# Designing a minibinder against a Clostridia phosphoesterase

The target is a phosphoesterase from Clostridia, or possibly one domain of it: MKLLVVSDVHGDLDALERAVDAEADADAVIFLGDGLREAEDLQDMRPELKIYSVRGNCDYASFAPPDGLAAFGGVLFYYTHGNLYNVKNELDTLADAARARGADAALYGHTHCAGCEERSGVVLFNPGALSRVQGRGSYGVVMVENGAPRFEHRRV

The starting binder is: MFFEELAEEIRQFAEENSGGLTDYELFRELLRLIIEVIQEFAPNGGVKDGEEVEELVSKIAEEVRERFPQLSEESLQKLVSALRLVLEELL

Folding the sequences together gives this model.
């Protein structure tokens, strides 16, 4: 099972298309916010893709949910943009929210800082910002084998 | 938030019905199973009408009964009744 994890697209549809093309064997795409217009454009161009999306702080007029919970390969993922959990300052609130929902991992964005760390038995993974405004775009790939997730960062 | 409400209902049920598992273990296993059923039944995130909600409820009941035979039918029907209201949010 393979997931493409993207966040903070901020209008860079070309970077999004490149990431999707590079990871064309992904079973699902997880959109962590600040790019719902681009996620809609992608879905229109690629109607076969399974896209899971959440609202970020820049997705002003959207009714998309602020979080999601999904199972892939026997692993339970909580996913959210992160703005509601003060992730620029600390990660304990996000970890607690994920744990309260029984999740094995939390996928978040908002900070534009790629990262992967564990707190209280929950893996906290940030793909970084897909937008190339401040350098090469960043995204994540999650491989799930035998109920064990493996997290990787990639560049556009 | 749908997933917060879903998790809370399953957590409350697990506290009352632990059997041979800890409350947290039962909560996690039930939630994972129920999320898997929802994803398979409604891959695009929603259901068409109340009939599909009842079909989803029936599918959840079937899967829980199979994987958790230690739960009484009475307990299972309590879970199903609590979940029905939350699952109507998928309409």
């Amino acid at each position: 099972m393979k997931l493409l994890v993207v966040s903070d697209v901020h209008g860079d549809l070309d970077a999004l298309e490149r990431a999707v093309d590079a990871e064309a064997d992904a079973d699902a795409v997880i959109f962590l916010g600040d790019g719902l217009r681009e996620a809609e454009d992608l879905q229109d161009m690629r109607p076969e893709l399974k896209i899971y999306s959440v609202r970020g702080n820049c997705d002003y007029a959207s009714f998309a949910p602020p979080d999601g919970l999904a199972a892939f390969g026997g692993v339970l993922f909580y996913y959210t943009h992160g703005n509601l959990y003060n992730v620029k300052n600390e990660l304990d609130t996000l970890a607690d929210a994920a744990r309260a929902r029984g999740a094995d991992a939390a996928l978040y964005g908002h900070t534009h800082c790629a990262g992967c760390e564990e707190r209280s038995g929950v893996v906290l993974f940030n793909p970084g910002a897909l937008s190339r405004v401040q350098g090469r775009g960043s995204y994540g790939v999650v491989m799930v084998e035998n109920g064990a997730p493996r997290f990787e960062h990639r560049r556009v | 938030m749908f997933f917060e409400e879903l998790a809370e209902e399953i957590r409350q049920f697990a506290e009352e019905n632990s059997g041979g598992l800890t409350d947290y273990e039962l909560f996690r296993e039930l939630l994972r199973l129920i999320i898997e059923v929802i994803q398979e039944f409604a891959p695009n995130g929603g259901v068409k009408d109340g009939e599909e909600v009842e079909e989803l409820v029936s599918k959840i009941a079937e899967e829980v009964r199979e994987r958790f035979p230690q739960l009484s039918e009475e307990s299972l029907q309590k879970l199903v009744s609590a979940l029905r209201l939350v699952l109507e949010e998928l309409l």

Every structure here, and every gain, loss or lack of change, is a computed estimate rather than a measurement.

## Helix 1 and position 28 of helix 2

What happens when the binder changes F to S at position 3, in helix 1, and R to F at position 28, in helix 2?

Result: A large predicted loss, with no reliable placement on the target. Originally, F3 rests on the target's G68 and L69, while R28 touches G102 and forms a salt bridge with D104. Losing the ring, the charge or both could be responsible.

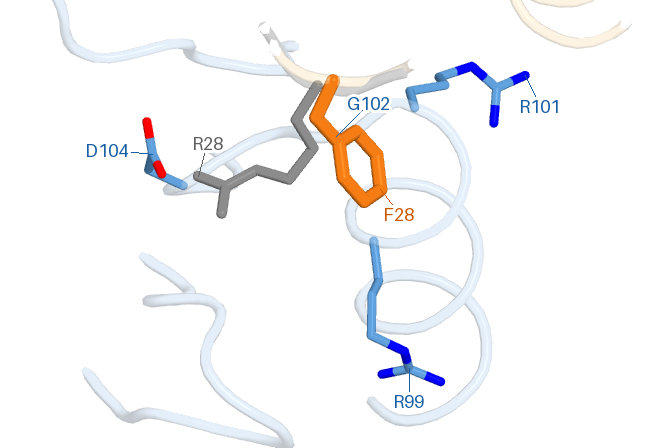
R to F at position 28 near target R99, R101, G102 and D104, with the old side chain gray, the new one orange and target residues blue. The close-ups each come from a single predicted structure, whose polar contacts are dashed; some don't hold up in repeat predictions, and the text doesn't count them.

How about F to W at position 3 alone?

Result: The mutant is a better predicted binder and becomes the running best. W3 keeps the target's G68 and L69 and adds D67 and R101, although the binder's M1 loses its contacts. The broader ring probably covers this patch more fully.

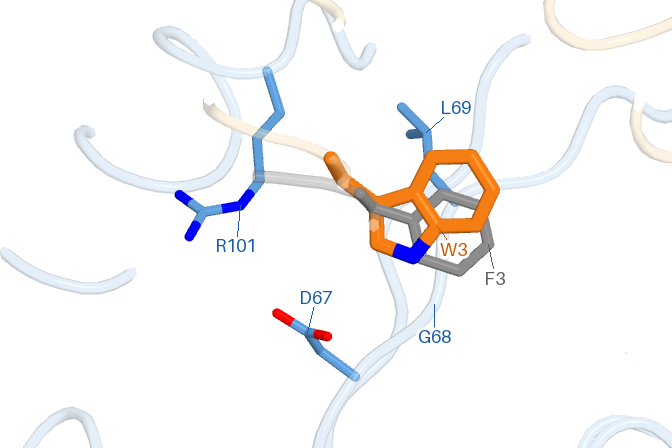
F to W at position 3, beside target D67, G68, L69 and R101.

What follows from R to K at position 28 with N to E at position 44, in a loop?

Result: The pair ranks higher, and both mutations are carried forward. Like the arginine, K28 hydrogen-bonds to the backbone of the target's G102 and pairs with D104. Position 44 makes no lasting target contact in either form, so the contacts do not explain the gain.

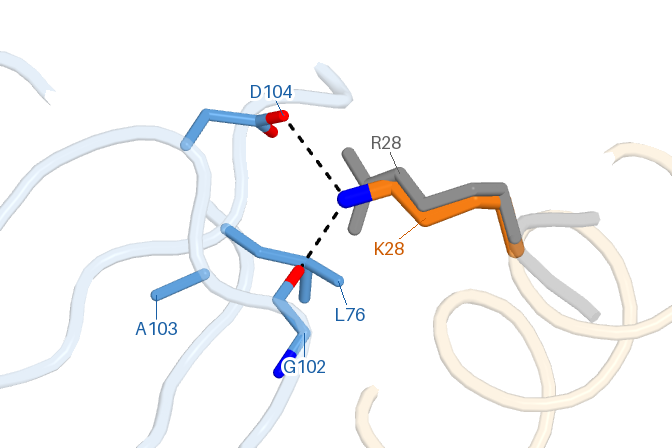
R to K at position 28, near target G102 and D104.

What does A to Y at position 7, in helix 1, do?

Result: It is predicted to impair binding severely. A7 touches the target's R101, and Y7 reaches L69 as well, but the binder's W3 loses D67, G68 and L69. The tyrosine seems to crowd out its neighbour, a cost that new contacts from the binder's Y24 and F27 do not repay.

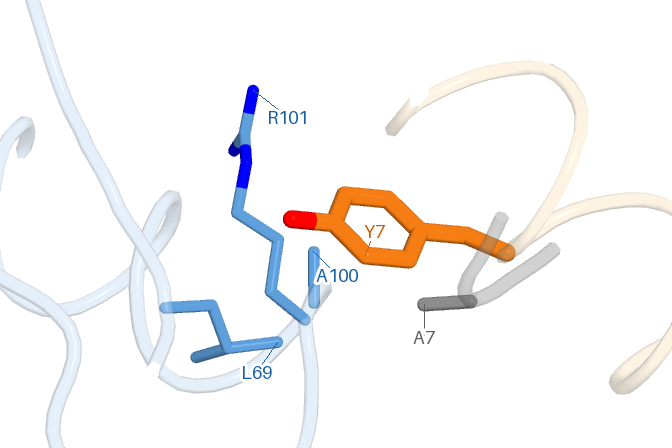
A to Y at position 7, near target L69, A100 and R101.

## The periphery and the face of helix 2

How does the binder respond to N to I at position 17, in a loop, and L to Q at position 90, in helix 4?

Result: Predicted binding is essentially unchanged, and the running best stays. Neither position engages the target consistently, before or after. Small additions elsewhere, including a hydrogen bond from W3 to the backbone of the target's D67, bring no clear benefit.

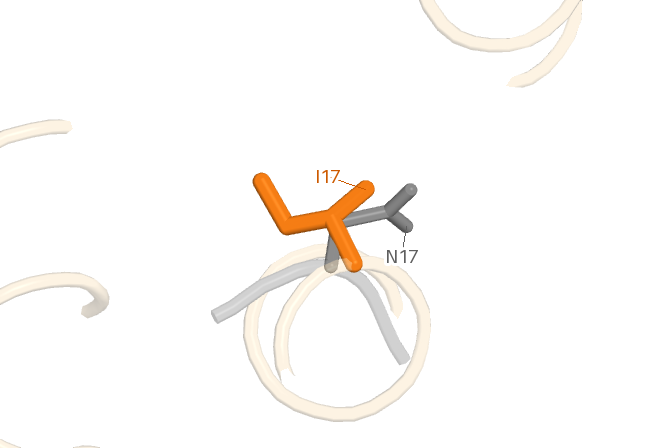
N to I at position 17, with no target residue close enough to draw.

What about E to R at position 4, in helix 1, with L to V at position 31, in helix 2?

Result: The mutant ranks about level and is not kept. E4 forms a salt bridge with the target's R101, whereas R4 puts a like charge beside it. V31 retains the target's L76 but lets go of G102, and the binder's Y24 and F27 gain contacts along R99 to R101. Opposing effects may cancel, or both mutations may matter little.

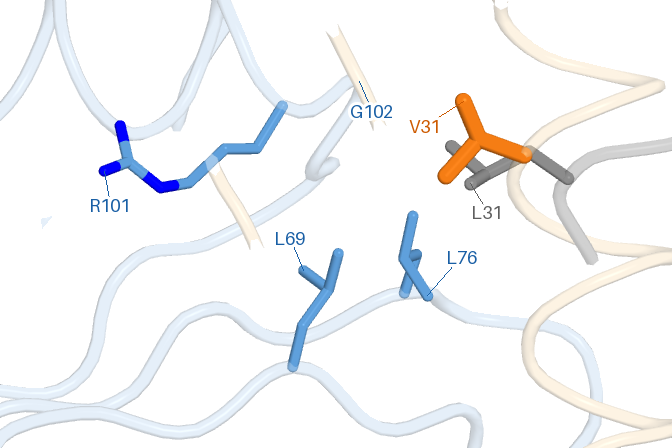
L to V at position 31, near target L69, L76, R101 and G102.

Where do R to K at position 32 and E to N at position 36, both in helix 2, leave the design?

Result: It is a poorer predicted binder. R32 hydrogen-bonds to the backbone of the target's G74, while K32 only leans on G74 and L76. N36 scarcely reaches the target's A71, which E36 touches, and the binder's I35 loses L76. The loss cannot be assigned to either mutation alone.

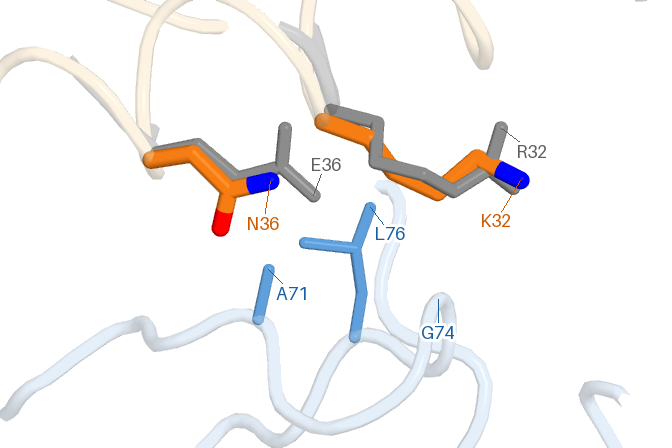
R to K at position 32 and E to N at position 36, near target A71, G74 and L76.

What is the effect of Q to F at position 39, further along helix 2?

Result: The mutant ranks far lower. Q39 lies against the target's A70 and A71 and hydrogen-bonds to the A71 backbone; F39 keeps only the A70 contact. A phenyl ring cannot supply that bond, which probably leaves a backbone group on this strand without a partner.

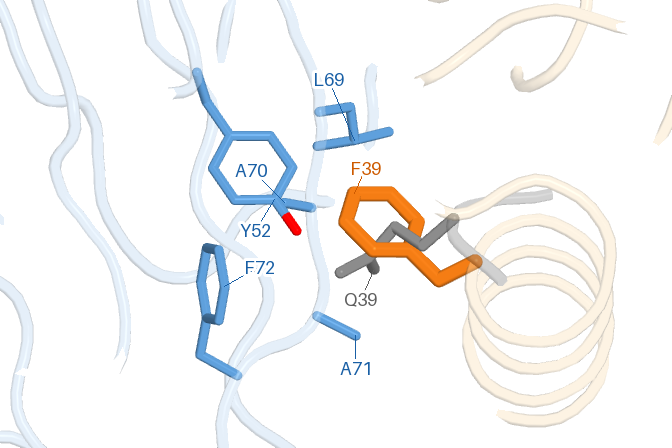
Q to F at position 39, near target Y52, L69, A70 and A71.

## Helix 1 and other helical positions

What comes of A to E at position 7 together with K to I at position 28?

Result: The predicted loss is large, and the binder finds no dependable binding position. Isoleucine cannot reproduce the salt bridge from K28 to the target's D104. Glutamate might seem a match for the target's R101, but may be too big for the space A7 occupies. Either mutation could be at fault.

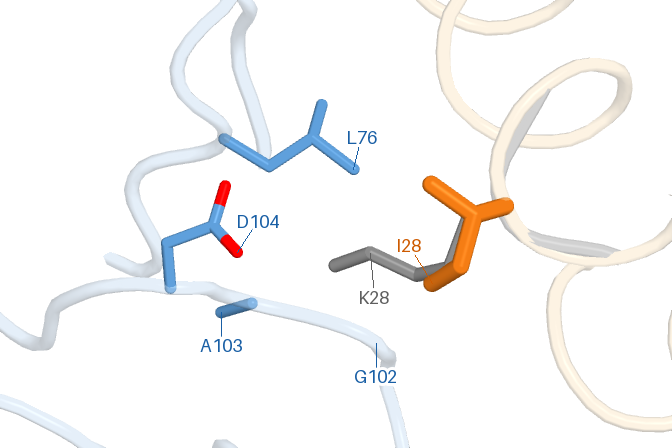
K to I at position 28, laid onto the earlier design's pose, near target G102 and D104.

How do W to Y at position 3 and R to K at position 11, both in helix 1, fare?

Result: Together they are predicted to impair binding. Y3 still covers the target's D67, G68 and L69 but misses R101. K11 loses the hydrogen bond that R11 makes to the backbone of the target's A100. Both replacements are chemically conservative, yet each has less reach.

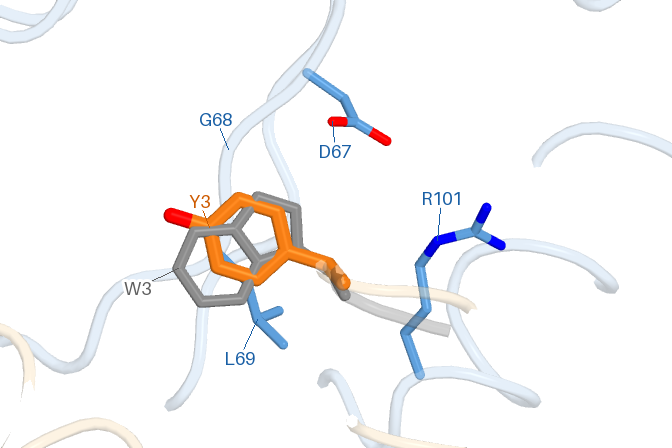
W to Y at position 3, beside target D67, G68, L69 and R101.

What if I changes to V at position 60, in helix 3?

Result: The predicted effect is neutral, and the mutation is set aside. Neither side chain has a persistent target contact, so trimming a methyl group here plausibly leaves the interface alone.

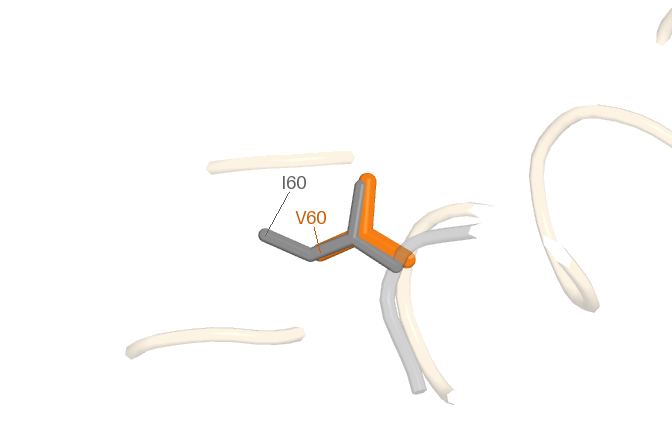
I to V at position 60, with no target residue near enough to show.

And R to Y at position 11 by itself?

Result: This mutant ranks lower. Y11 gives up the hydrogen bond to the backbone of the target's A100 and finds no stable substitute. Lysine also loses that bond, suggesting that arginine's long side chain and hydrogen-bond donors suit this spot.

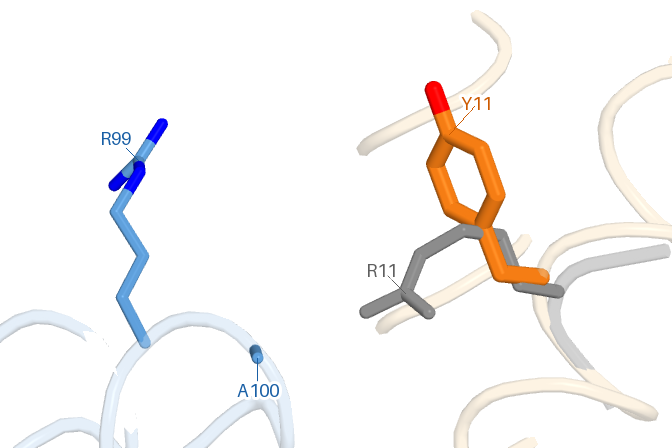
R to Y at position 11, near target R99 and A100.

## Helix 2 and the loop beyond it

What happens with R to E at position 32 and Q to W at position 39?

Result: Predicted binding holds about steady, so the running best stands. E32 touches the target's A71, G74 and L76 without the hydrogen bond to G74. W39 trades the target's A70 and A71 for contact with Y52 and a hydrogen bond to the L69 backbone. Unlike phenylalanine, tryptophan has a ring NH, which may explain why it is tolerated, though the mutation at 32 could also compensate.

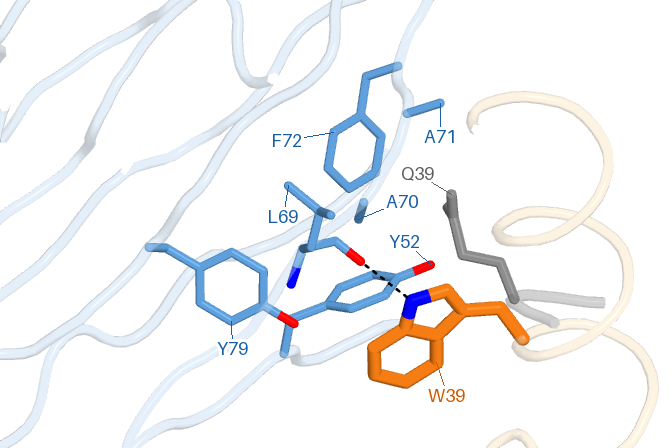
Q to W at position 39, near target Y52, L69, A70 and A71.

How about L to N at position 31 and I to W at position 35?

Result: The mutant is a far poorer predicted binder, and no trustworthy complex emerges. In the running best, L31 meets the target's L76 and G102, and I35 sits on L69, A70 and L76. A polar amide and a bulky ring may each fit this hydrophobic patch badly.

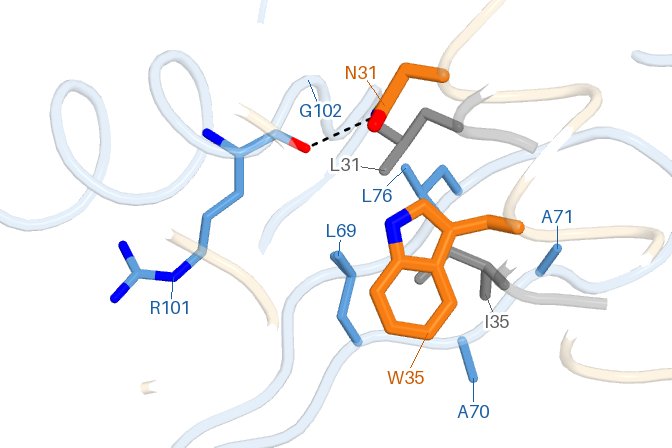
L to N at position 31 and I to W at position 35, near target L69, A70, L76 and G102.

What do R to N at position 32 and E to T at position 36 bring?

Result: There is no clear predicted change, and neither is adopted. N32 touches the target's G74 and L76 without the backbone hydrogen bond, and T36 only grazes A71. That bond therefore seems dispensable. Here the binder's I35 keeps L76, unlike in the K32 and N36 mutant, but it also loses L76 in the neutral E32 and W39 mutant, so the contacts leave the difference unexplained.

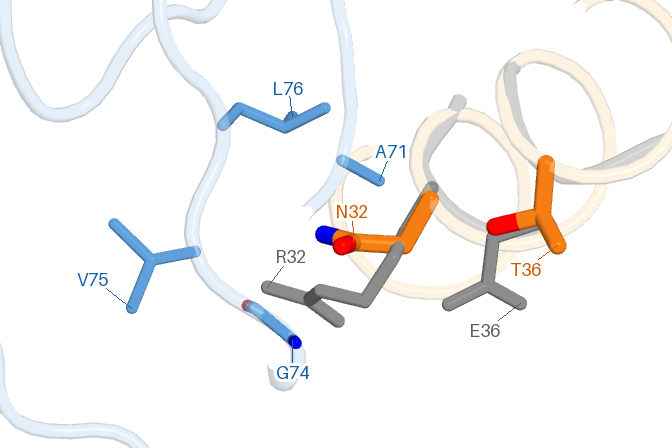
R to N at position 32 and E to T at position 36, near target A71, G74 and L76.

What does V to I at position 47, in a loop, do?

Result: The ranking is much the same, and V47 stays. Neither residue settles against the target, so the extra methyl group presumably has little to offer.

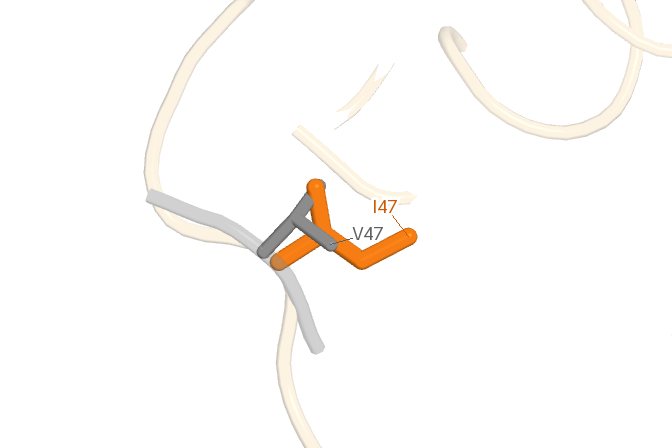
V to I at position 47, with no target residue in drawing range.

How does L to V at position 31 fare alongside I to V at position 35?

Result: A predicted gain, and both mutations are kept. V31 holds the target's L76 while releasing G102, and V35 retains L69, A70 and L76. The binder's Y24 gains the target's R99 and F27 gains R101, while K28 touches G102 instead of hydrogen-bonding to it. Smaller hydrophobic side chains may let helix 2 settle more favorably, but neither mutation is tested alone.

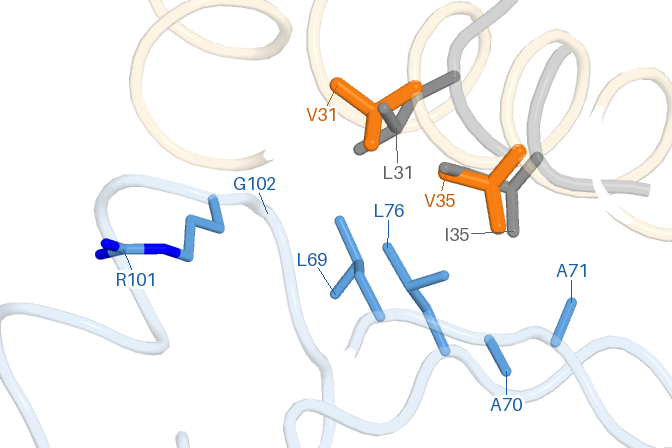
L to V at position 31 and I to V at position 35, near target L69, A70, L76 and G102.

## The whole interface

This last mutant is the overall best. It carries W3, K28, V31, V35 and E44, has a confidently modelled interface, and is a far better predicted binder than the start.

Its sequence is: MFWEELAEEIRQFAEENSGGLTDYELFKELVRLIVEVIQEFAPEGGVKDGEEVEELVSKIAEEVRERFPQLSEESLQKLVSALRLVLEELL

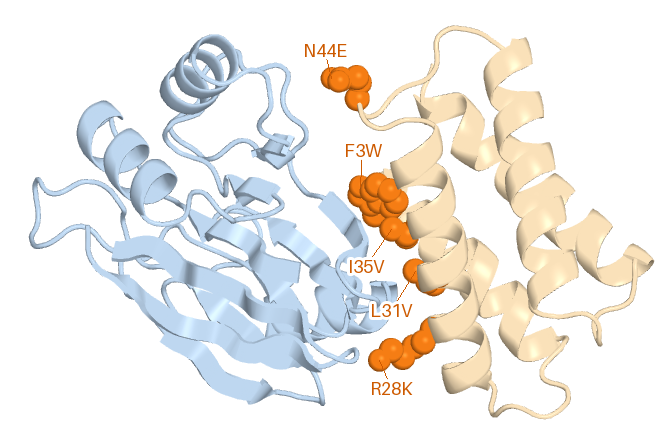
The final complex, with the target pale blue, the binder pale orange and side chains that differ from the start as orange spheres.

So what does this target want? On the binder's helix 1, the predictions favor tryptophan at position 3, across the target's D67 to L69, and a small residue at 7, which joins E4 against R101. Arginine is preferred at 11, although its bond to the target's A100 is absent from the final model.

On helix 2, the aromatic Y24 and F27 cover the target's R99 to G102. The predictions favor a positive charge at 28 for the target's D104, compact hydrophobic residues at 31 and 35 over L69, A70 and L76, and a side chain at 39 that can hydrogen-bond to the strand backbone. Positions 32 and 36 accept some polar substitutions, while the changes at 17, 47, 60 and 90 matter little.

The predictions argue against bulk at 7 and phenylalanine at 39. On the evidence of paired mutations only, they also discourage serine at 3, a hydrophobic residue at 28, and a polar residue at 31 combined with a large ring at 35.